# Mutating a minibinder against the toxin PasT

The target is the persistence and stress-resistance toxin PasT from Pseudomonadota.

Target sequence: MAHQIDKTALVMHSAERMFHLVNDIARYPEFLPWCAGAEVHEQTDAEIMASLEIAKGGVRHRLTTRNQLLMPEAIEMSLVDGPLKNLRGRWHFKALNEQACKVILTLEFEFSGSLSRMTFGPVFNQAANTMVDAFCRRADQIYRGGVV

Starting binder sequence: SEAVRRLQAEVQFIFLLAMIFIKDKDEVLRIIRDLEENFEKNAENYSEEEQEEMRELFRKLFREIEEEFRNQ

In silico complex, binder last:
């Protein structure tokens, strides 16, 4: 059974800036403390394939996604390899004006076997909230760092 | 077997998400206990060795939770 989660935030940064920030996967370990590593395997204007190492305590997993890029509007993520039956995600950056956009994260995920009947929505909702907030804070740090 | 390895990976991943994103110890414990109960309801589908592997995994995860929240 597939589960879907949506998170939205309004930010005072352009859609282009937010797109580039989210697409710069190699820099994720700099500001996501749970991200122990990132590796970009392939990158073009239309597609990026990358792996993240996620770790906490004595547990770690590697996720690999292939992302389709529509700059600056959208990033569509699909799981290539990882600890889930399926994971798909979409970042959408809706320009409000040249200085602001609406950032939307949608996640869709599946577990296998008996776990597929369980509900994990609250965990994924919190993850999506925290991820969107982290990118918003990073944008403020990078694009407004000289003012703060 | 591949089935137990996938279950281990999915349990560990849910554990990672809970530990990273949930700030409440009792809620994290509840999530992991729900996973453990689900496993025990289906344990007969696994060999005795696989059952012990999963039980040791859950023991490890509960220890990690206690350690993480000890200073909170």
């Amino acid at each position: 059974m597939a589960h879907q989660i949506d998170k939205t935030a309004l930010v005072m940064h352009s859609a282009e800036r937010m797109f580039h920030l989210v697409n710069d996967i190699a820099r994720y370990p700099e500001f996501l403390p749970w991200c122990a590593g990132a590796e970009v395997h392939e990158q073009t204007d239309a597609e990026i394939m990358a792996s993240l190492e996620i770790a906490k305590g004595g547990v770690r997993h590697r996720l690999t996604t292939r992302n389709q890029l529509l700059m600056p509007e959208a990033i569509e993520m699909s799981l290539v390899d990882g600890p889930l039956k399926n994971l798909r995600g979409r970042w959408h950056f809706k320009a409000l004006n040249e200085q602001a956009c609406k950032v939307i994260l949608t996640l869709e995920f599946e577990f296998s076997g008996s776990l597929s009947r369980m509900t994990f929505g609250p965990v994924f909702n919190q993850a999506a909230n925290t991820m969107v907030d982290a990118f918003c804070r990073r944008a403020d740090q990078i694009y407004r760092g000289g003012v703060v | 077997s591949e089935a137990v390895r996938r279950l281990q990976a999915e349990v560990q991943f849910i554990f990672l998400l809970a530990m990273i994103f949930i700030k409440d110890k009792d809620e994290v414990l509840r999530i992991i206990r729900d996973l453990e109960e689900n496993f025990e309801k289906n344990a007969e589908n696994y060999s005795e060795e696989e059952q012990e592997e999963m039980r040791e995994l859950f023991r490890k995860l509960f220890r990690e939770i206690e350690e993480e929240f000890r200073n909170q």

All structures and outcomes here are computed predictions, and none has been checked in the lab.

## L7Y and D34S

With L7Y and D34S, predicted affinity is about the same as for the starting design. Binder Tyr7, on the first helix, rests against the target's Leu115 just as leucine does, while position 34, on the second helix, only grazes target Met118 either way. Neither mutation finds a new partner, and the starting design remains the best so far.

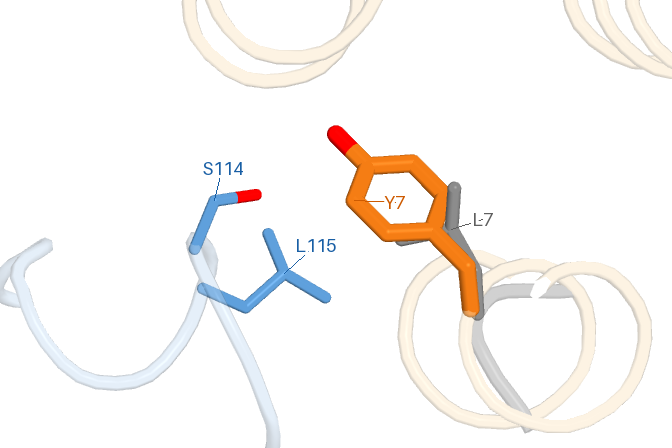
L7Y near target Ser114 and Leu115, with the old side chain in gray, the new one in orange and target residues in blue. Throughout, dashed lines are the polar contacts of just the one model drawn; only those that persist from model to model count as bonds in the text.

## F21M and L61F

The modelled interaction gets weaker with F21M and L61F. Binder Phe21 lies against the target's Trp34, Gln126, Ala127 and Thr130; methionine keeps the last three but misses the tryptophan. Losing that aromatic pairing is a plausible cause, though binder position 61 also gives up a faint touch on target Val59, and binder Gln12 loses its hydrogen bond to target His61.

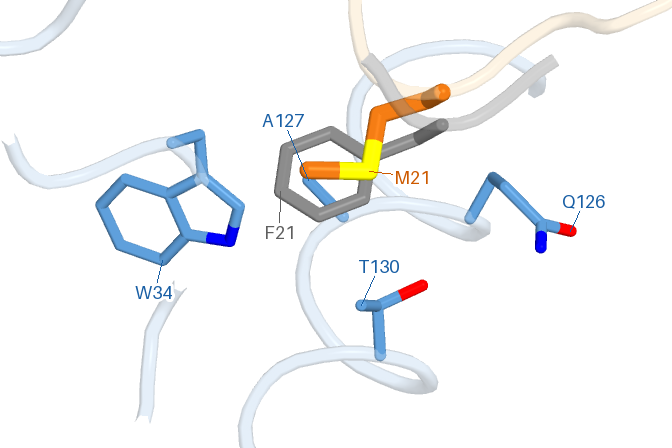
F21M with target Trp34, Gln126, Ala127 and Thr130.

## F21A and L35Y

Combining F21A with L35Y lowers predicted affinity. The binder's Ala21 is too short to reach target Trp34 or Thr130. On the second helix, binder Tyr35 keeps the leucine's contact with target Phe120 but loses Met118. Both mutations thin out the packing, so either could be responsible.

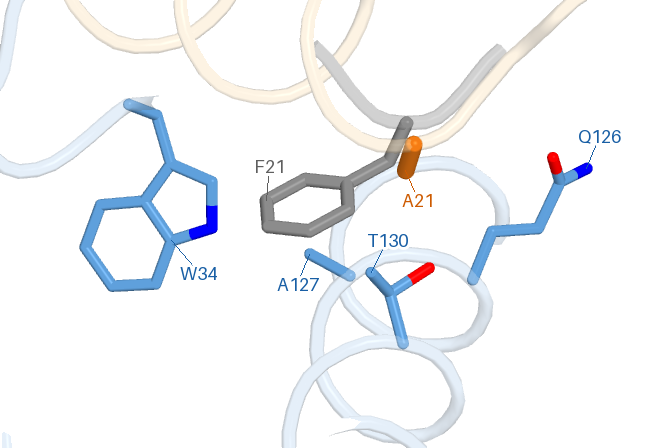
F21A with target Trp34, Gln126, Ala127 and Thr130.

## A18L and D34K

A18L with D34K leaves the modelled interaction essentially unchanged. Binder position 18 only skims target Val123, even as leucine, and position 34 stays at the fringe of target Met118. Extra bulk and a reversed charge seem to matter little at such peripheral sites.

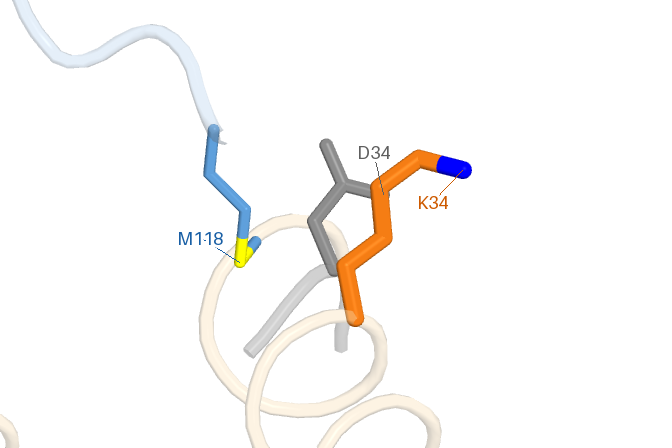
D34K beside target Met118.

## I14A and F21K

Predicted affinity is far lower for the candidate carrying I14A and F21K. No reliable bound arrangement emerges, so only the old contacts can guide us. Binder Ile14 normally sits against target Phe111 and Phe120, and binder Phe21 against the Trp34 patch. Shrinking one and charging the other probably removes two hydrophobic anchors at once.

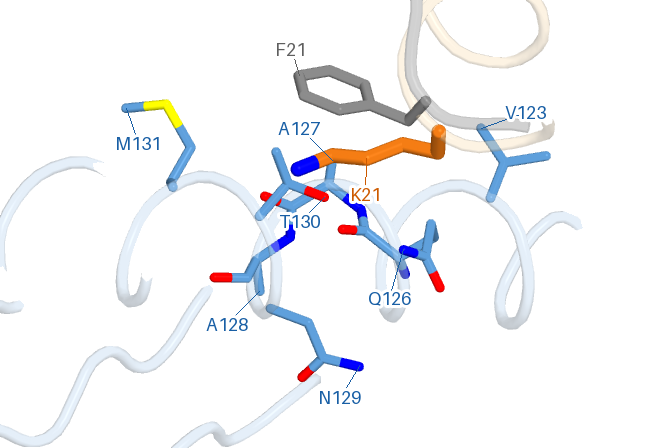
F21K laid onto the earlier design's pose, near target Val123, Gln126, Ala127 and Thr130.

## N38I and K60F

N38I and K60F make no real difference to predicted affinity. On the binder's second helix, Ile38 trades a hydrogen bond to target Ser114 for packing against Ser114 and Leu115, while still touching Met118. On its third helix, Phe60 leans on target Gly58, whose backbone the lysine hydrogen-bonds to. The new packing may simply offset the lost polar contacts.

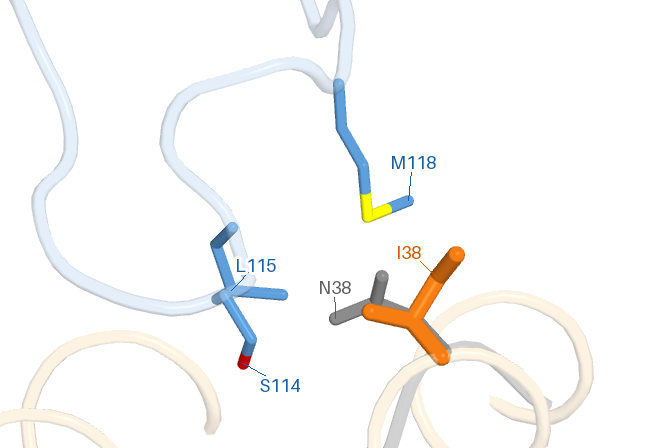
N38I with target Ser114, Leu115 and Met118.

## I22M

The modelled interaction gets stronger with I22M alone. In the loop after the binder's first helix, Ile22 touches only target Gln126, whereas methionine also reaches Val123. Its longer, unbranched side chain probably settles more easily along this target helix. This candidate becomes the best design so far.

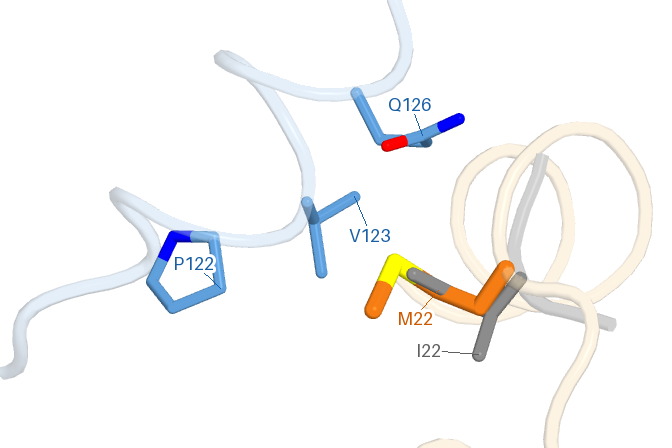
I22M with target Pro122, Val123 and Gln126.

## Q12S and D34A

Adding Q12S and D34A raises predicted affinity. Binder Ser12 gives up the glutamine's packing on target Val59 and His61 but keeps a hydrogen bond to His61. The backbone of binder Phe13 now bonds to that histidine too, and binder Glu10 gains contact with target Leu84.

A smaller residue may let the helix sit more snugly against the target strand. Binder Ala34 still hardly meets target Met118, but it could help by favoring a helix, so the credit cannot be divided. Both mutations are carried forward.

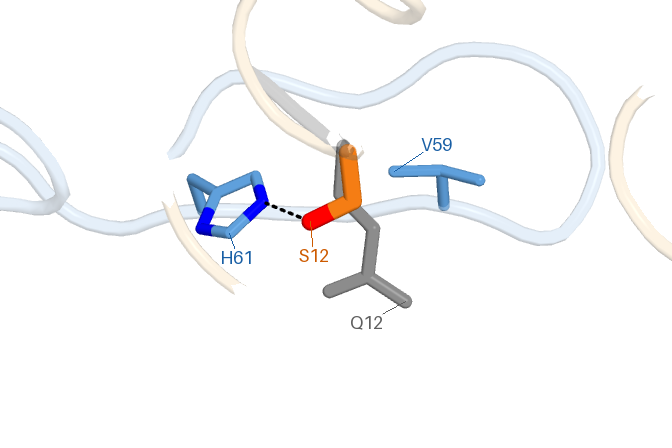
Q12S with target Val59 and His61.

## R6L and E10F

Against the new best design so far, R6L with E10F weakens the modelled interaction. Binder Glu10 hydrogen-bonds to target Ser112 and to the backbones of Lys85 and Ser112, while binder Arg6 bonds to the backbone of target Gly82. The replacements make none of these bonds. Binder Phe10 does pack against target Pro83, Leu84, Phe111, Leu115 and Phe120, but that apparently cannot make up for leaving backbone groups without their partners.

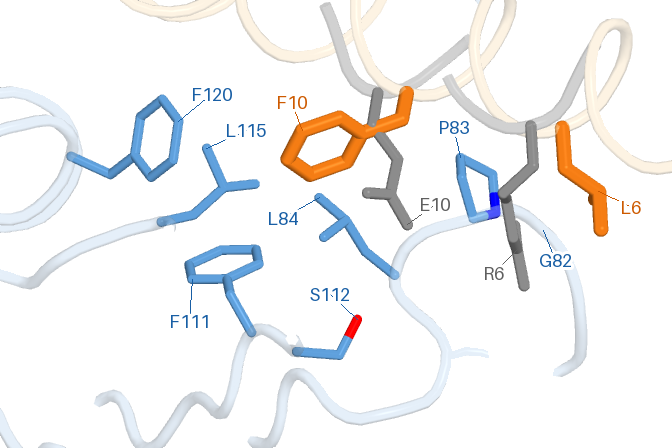
R6L and E10F around target Gly82, Pro83, Leu84, Phe111 and Ser112.

## F13L and L17A

Predicted affinity drops with F13L and L17A. Binder Phe13 nestles among target His61, Leu63, Pro83 and Leu84, and leucine here keeps only His61 and Leu84. One helical turn along, binder Ala17 holds on to target Phe124 but loses Val123. Shrinking both residues likely leaves the middle of the interface underfilled.

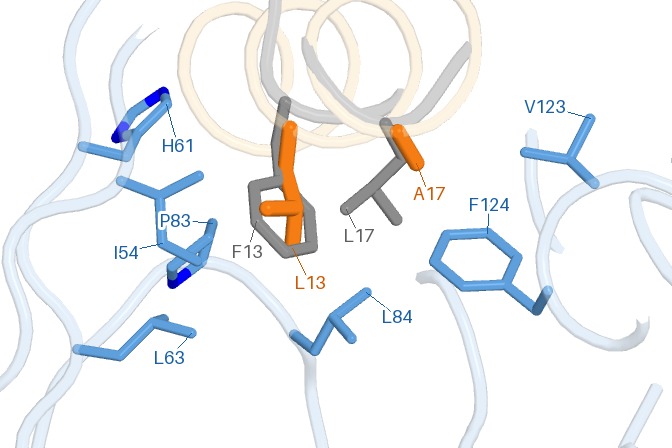
F13L and L17A with target His61, Leu63, Pro83, Leu84, Val123 and Phe124.

## R70A and N71G

The modelled interaction holds steady with R70A and N71G. Both positions are at the binder's C-terminal end and make no lasting contact with the target before or after mutation.

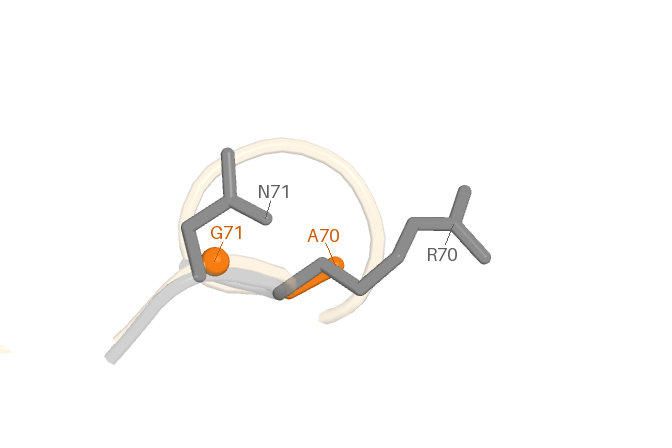
R70A and N71G, with no target residue close enough to be drawn.

## E10K and F13Y

E10K plus F13Y gives lower predicted affinity. Binder Lys10 touches only target Pro83 and loses all the glutamate's hydrogen bonds, which fits a site that needs an acceptor. Binder Tyr13 gains a bond to the backbone of target Arg62 but no longer meets Leu63. Nearby, binder Ile14 and Leu17 lose target Phe111 and Phe124 respectively, suggesting that the helix shifts.

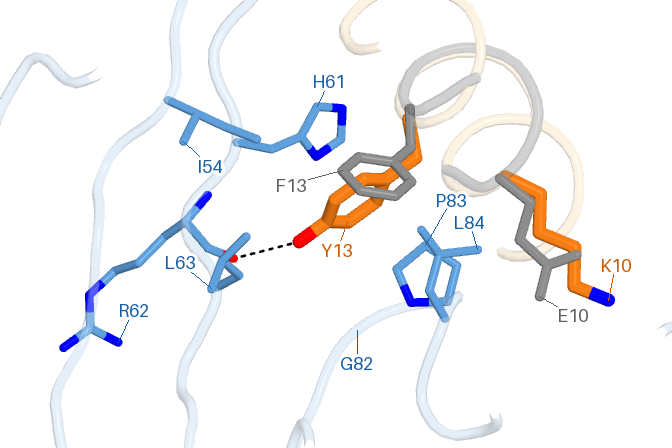
E10K and F13Y near target His61, Arg62, Leu63, Pro83 and Leu84.

## E10Q and E64I

Predicted affinity barely moves with E10Q and E64I. Binder Gln10 retains the hydrogen bonds to target Ser112, so these bonds may matter more than the negative charge. On the binder's third helix, Ile64 replaces a bond to the backbone of target Gly58 with packing on Gly57, and binder Glu68 loses its salt bridge to target Lys56. The pair is not kept.

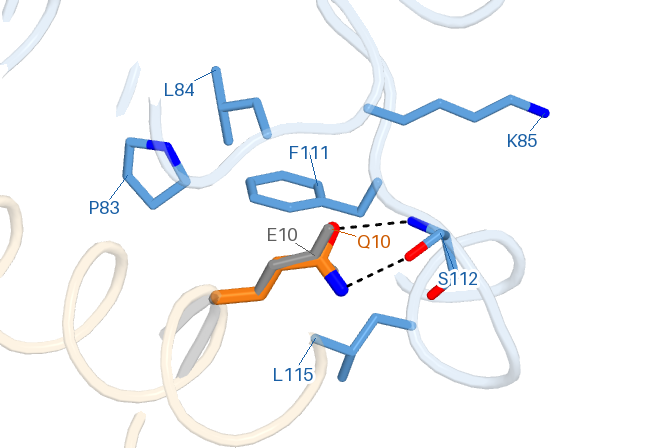
E10Q with target Leu84, Lys85, Phe111, Ser112 and Leu115.

## K60V

On its own, K60V leaves the modelled interaction much as it is. Binder Val60 has no steady target contact, and both Lys60's and Glu64's hydrogen bonds from the binder to the backbone of target Gly58 disappear. These bonds at the rim appear dispensable, perhaps because water replaces them easily.

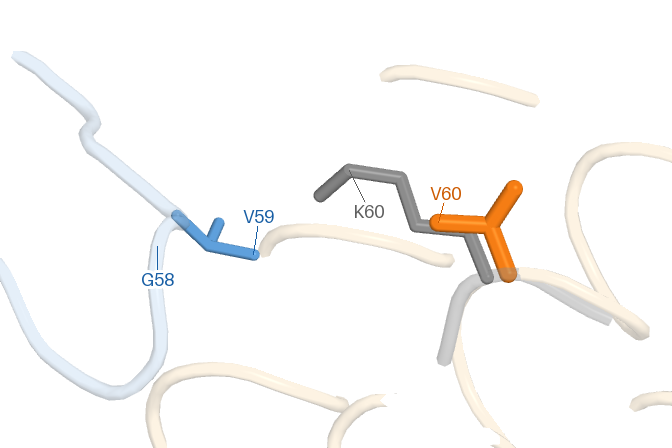
K60V beside target Gly58 and Val59.

## M19L and E64I

M19L together with E64I strengthens the modelled interaction. Binder Met19 only brushes target Lys56 in the best design so far, whereas leucine packs against it, plausibly along the nonpolar stem of the lysine. Binder Ile64 again rests on target Gly57, joined by binder Glu68, which gives up its salt bridge to Lys56.

Since E64I brings no net gain alongside E10Q, it is tempting to credit M19L, but neither is tested alone. Both join the best design so far.

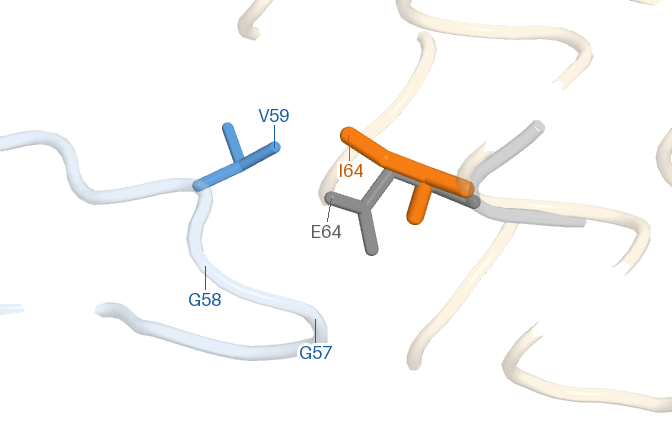
E64I with target Gly57, Gly58 and Val59.

## F15Y

Predicted affinity is lower with F15Y. Either ring at binder position 15 lies against target Val59, and binder Leu17 even regains contact with target Val123, so the contacts do not explain the loss. The hydroxyl might be costly to shield from water without a hydrogen-bonding partner.

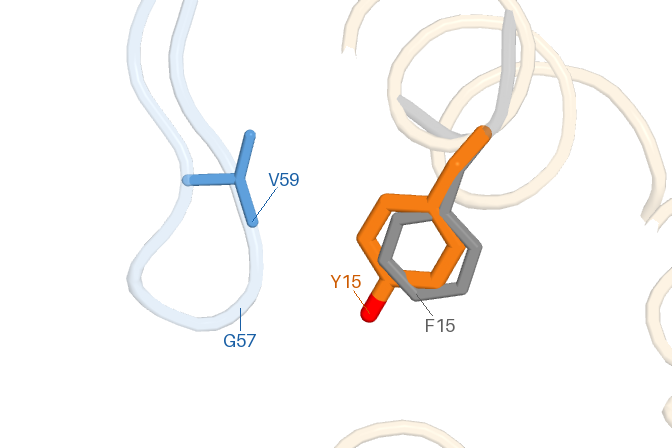
F15Y near target Gly57 and Val59.

## F13H and K23R

With F13H and K23R, the modelled interaction weakens. Binder His13 keeps target His61, Pro83 and Leu84 but loses Leu63 and the backbone hydrogen bond to His61. Binder Arg23, in the loop, merely grazes target Gln126. The smaller, more polar ring in a largely hydrophobic pocket is the likelier cause.

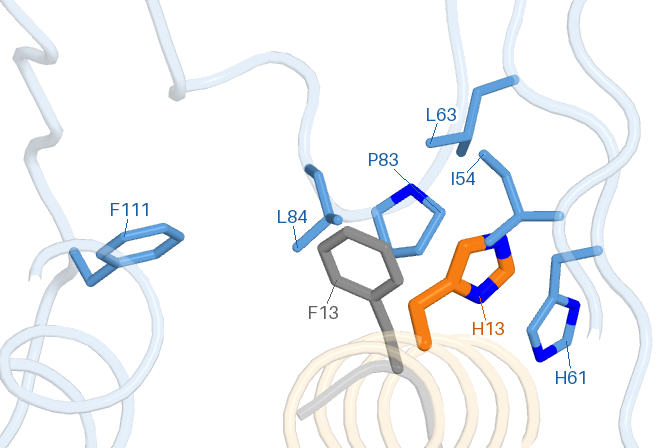
F13H among target Ile54, His61, Leu63, Pro83, Leu84 and Phe111.

## F13L

F13L by itself lowers predicted affinity. Binder Leu13 preserves the backbone bond to target His61 and the packing on His61, Pro83 and Leu84, yet falls short of Leu63. Binder Glu10 also loses touch with Leu84. Every replacement tried at position 13 loses Leu63, suggesting that the pocket needs phenylalanine's shape as well as its hydrophobicity.

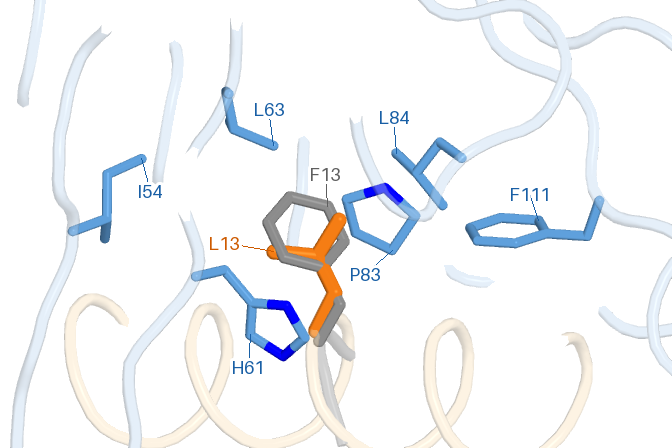
F13L among target Ile54, His61, Leu63, Pro83, Leu84 and Phe111.

## L16F and F21L

The modelled interaction is weaker with L16F and F21L. Binder Phe16 meets the same target residues as leucine: Ile54, Ala55, Lys56, Val59 and His61. Binder Leu21 misses target Trp34, as methionine and alanine do. That recurring loss points toward position 21, although crowding at position 16 cannot be excluded.

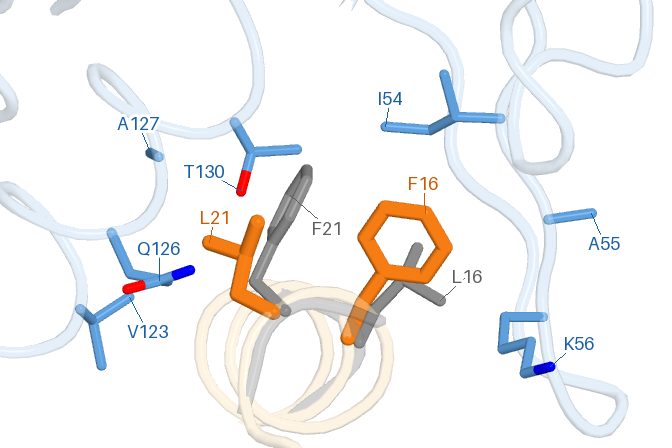
L16F and F21L with target Ile54, Ala55, Lys56, Gln126, Ala127 and Thr130.

## The resulting design

The best design overall carries Q12S, M19L, I22M, D34A and E64I. Its predicted affinity is far higher than the starting design's, and its interface is modelled with confidence.

Final binder sequence: SEAVRRLQAEVSFIFLLALIFMKDKDEVLRIIRALEENFEKNAENYSEEEQEEMRELFRKLFRIIEEEFRNQ

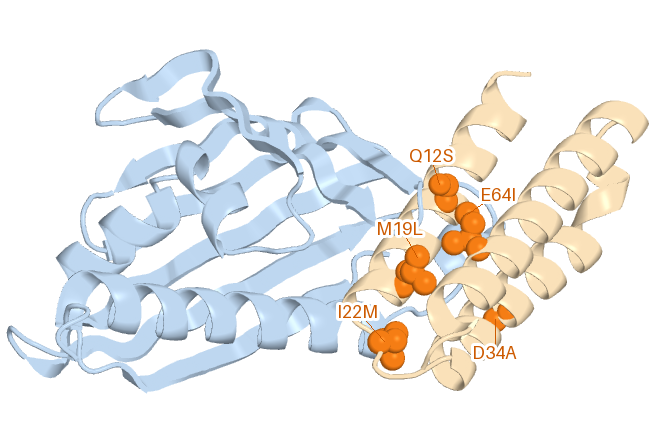
The whole final complex, with the target in pale blue, the binder in pale orange and side chains that differ from the start as orange spheres.

## What PasT wants from a binder

The predictions favor a hydrophobic face on the binder's first helix. Phe13 fills the pocket formed by target His61, Leu63, Pro83 and Leu84, and Phe15 covers target Val59. Both have direct support from single mutations. Binder Phe21 against target Trp34 also looks important, though it is only ever changed alongside another residue. Binder Ile14, Leu16, Leu17 and Ile20 complete this face, with Leu35 on the second helix covering target Met118 and Phe120.

The favored polar contacts are specific: glutamate or glutamine at binder position 10 to bond with target Ser112, and a small serine at position 12 to bond with target His61. At the edges, the predictions favor a flexible methionine at binder position 22, which ends up against target Pro122 and Val123. Leu19 and Ile64 are favored as a pair against target Lys56 and Gly57. Binder positions 34, 60, 70 and 71 appear tolerant.

The changes to avoid, according to these predictions, are shrinking the hydrophobic anchors or making them polar, adding a hydroxyl at binder position 15, and trading the hydrogen bonds at position 10 for bulk or positive charge.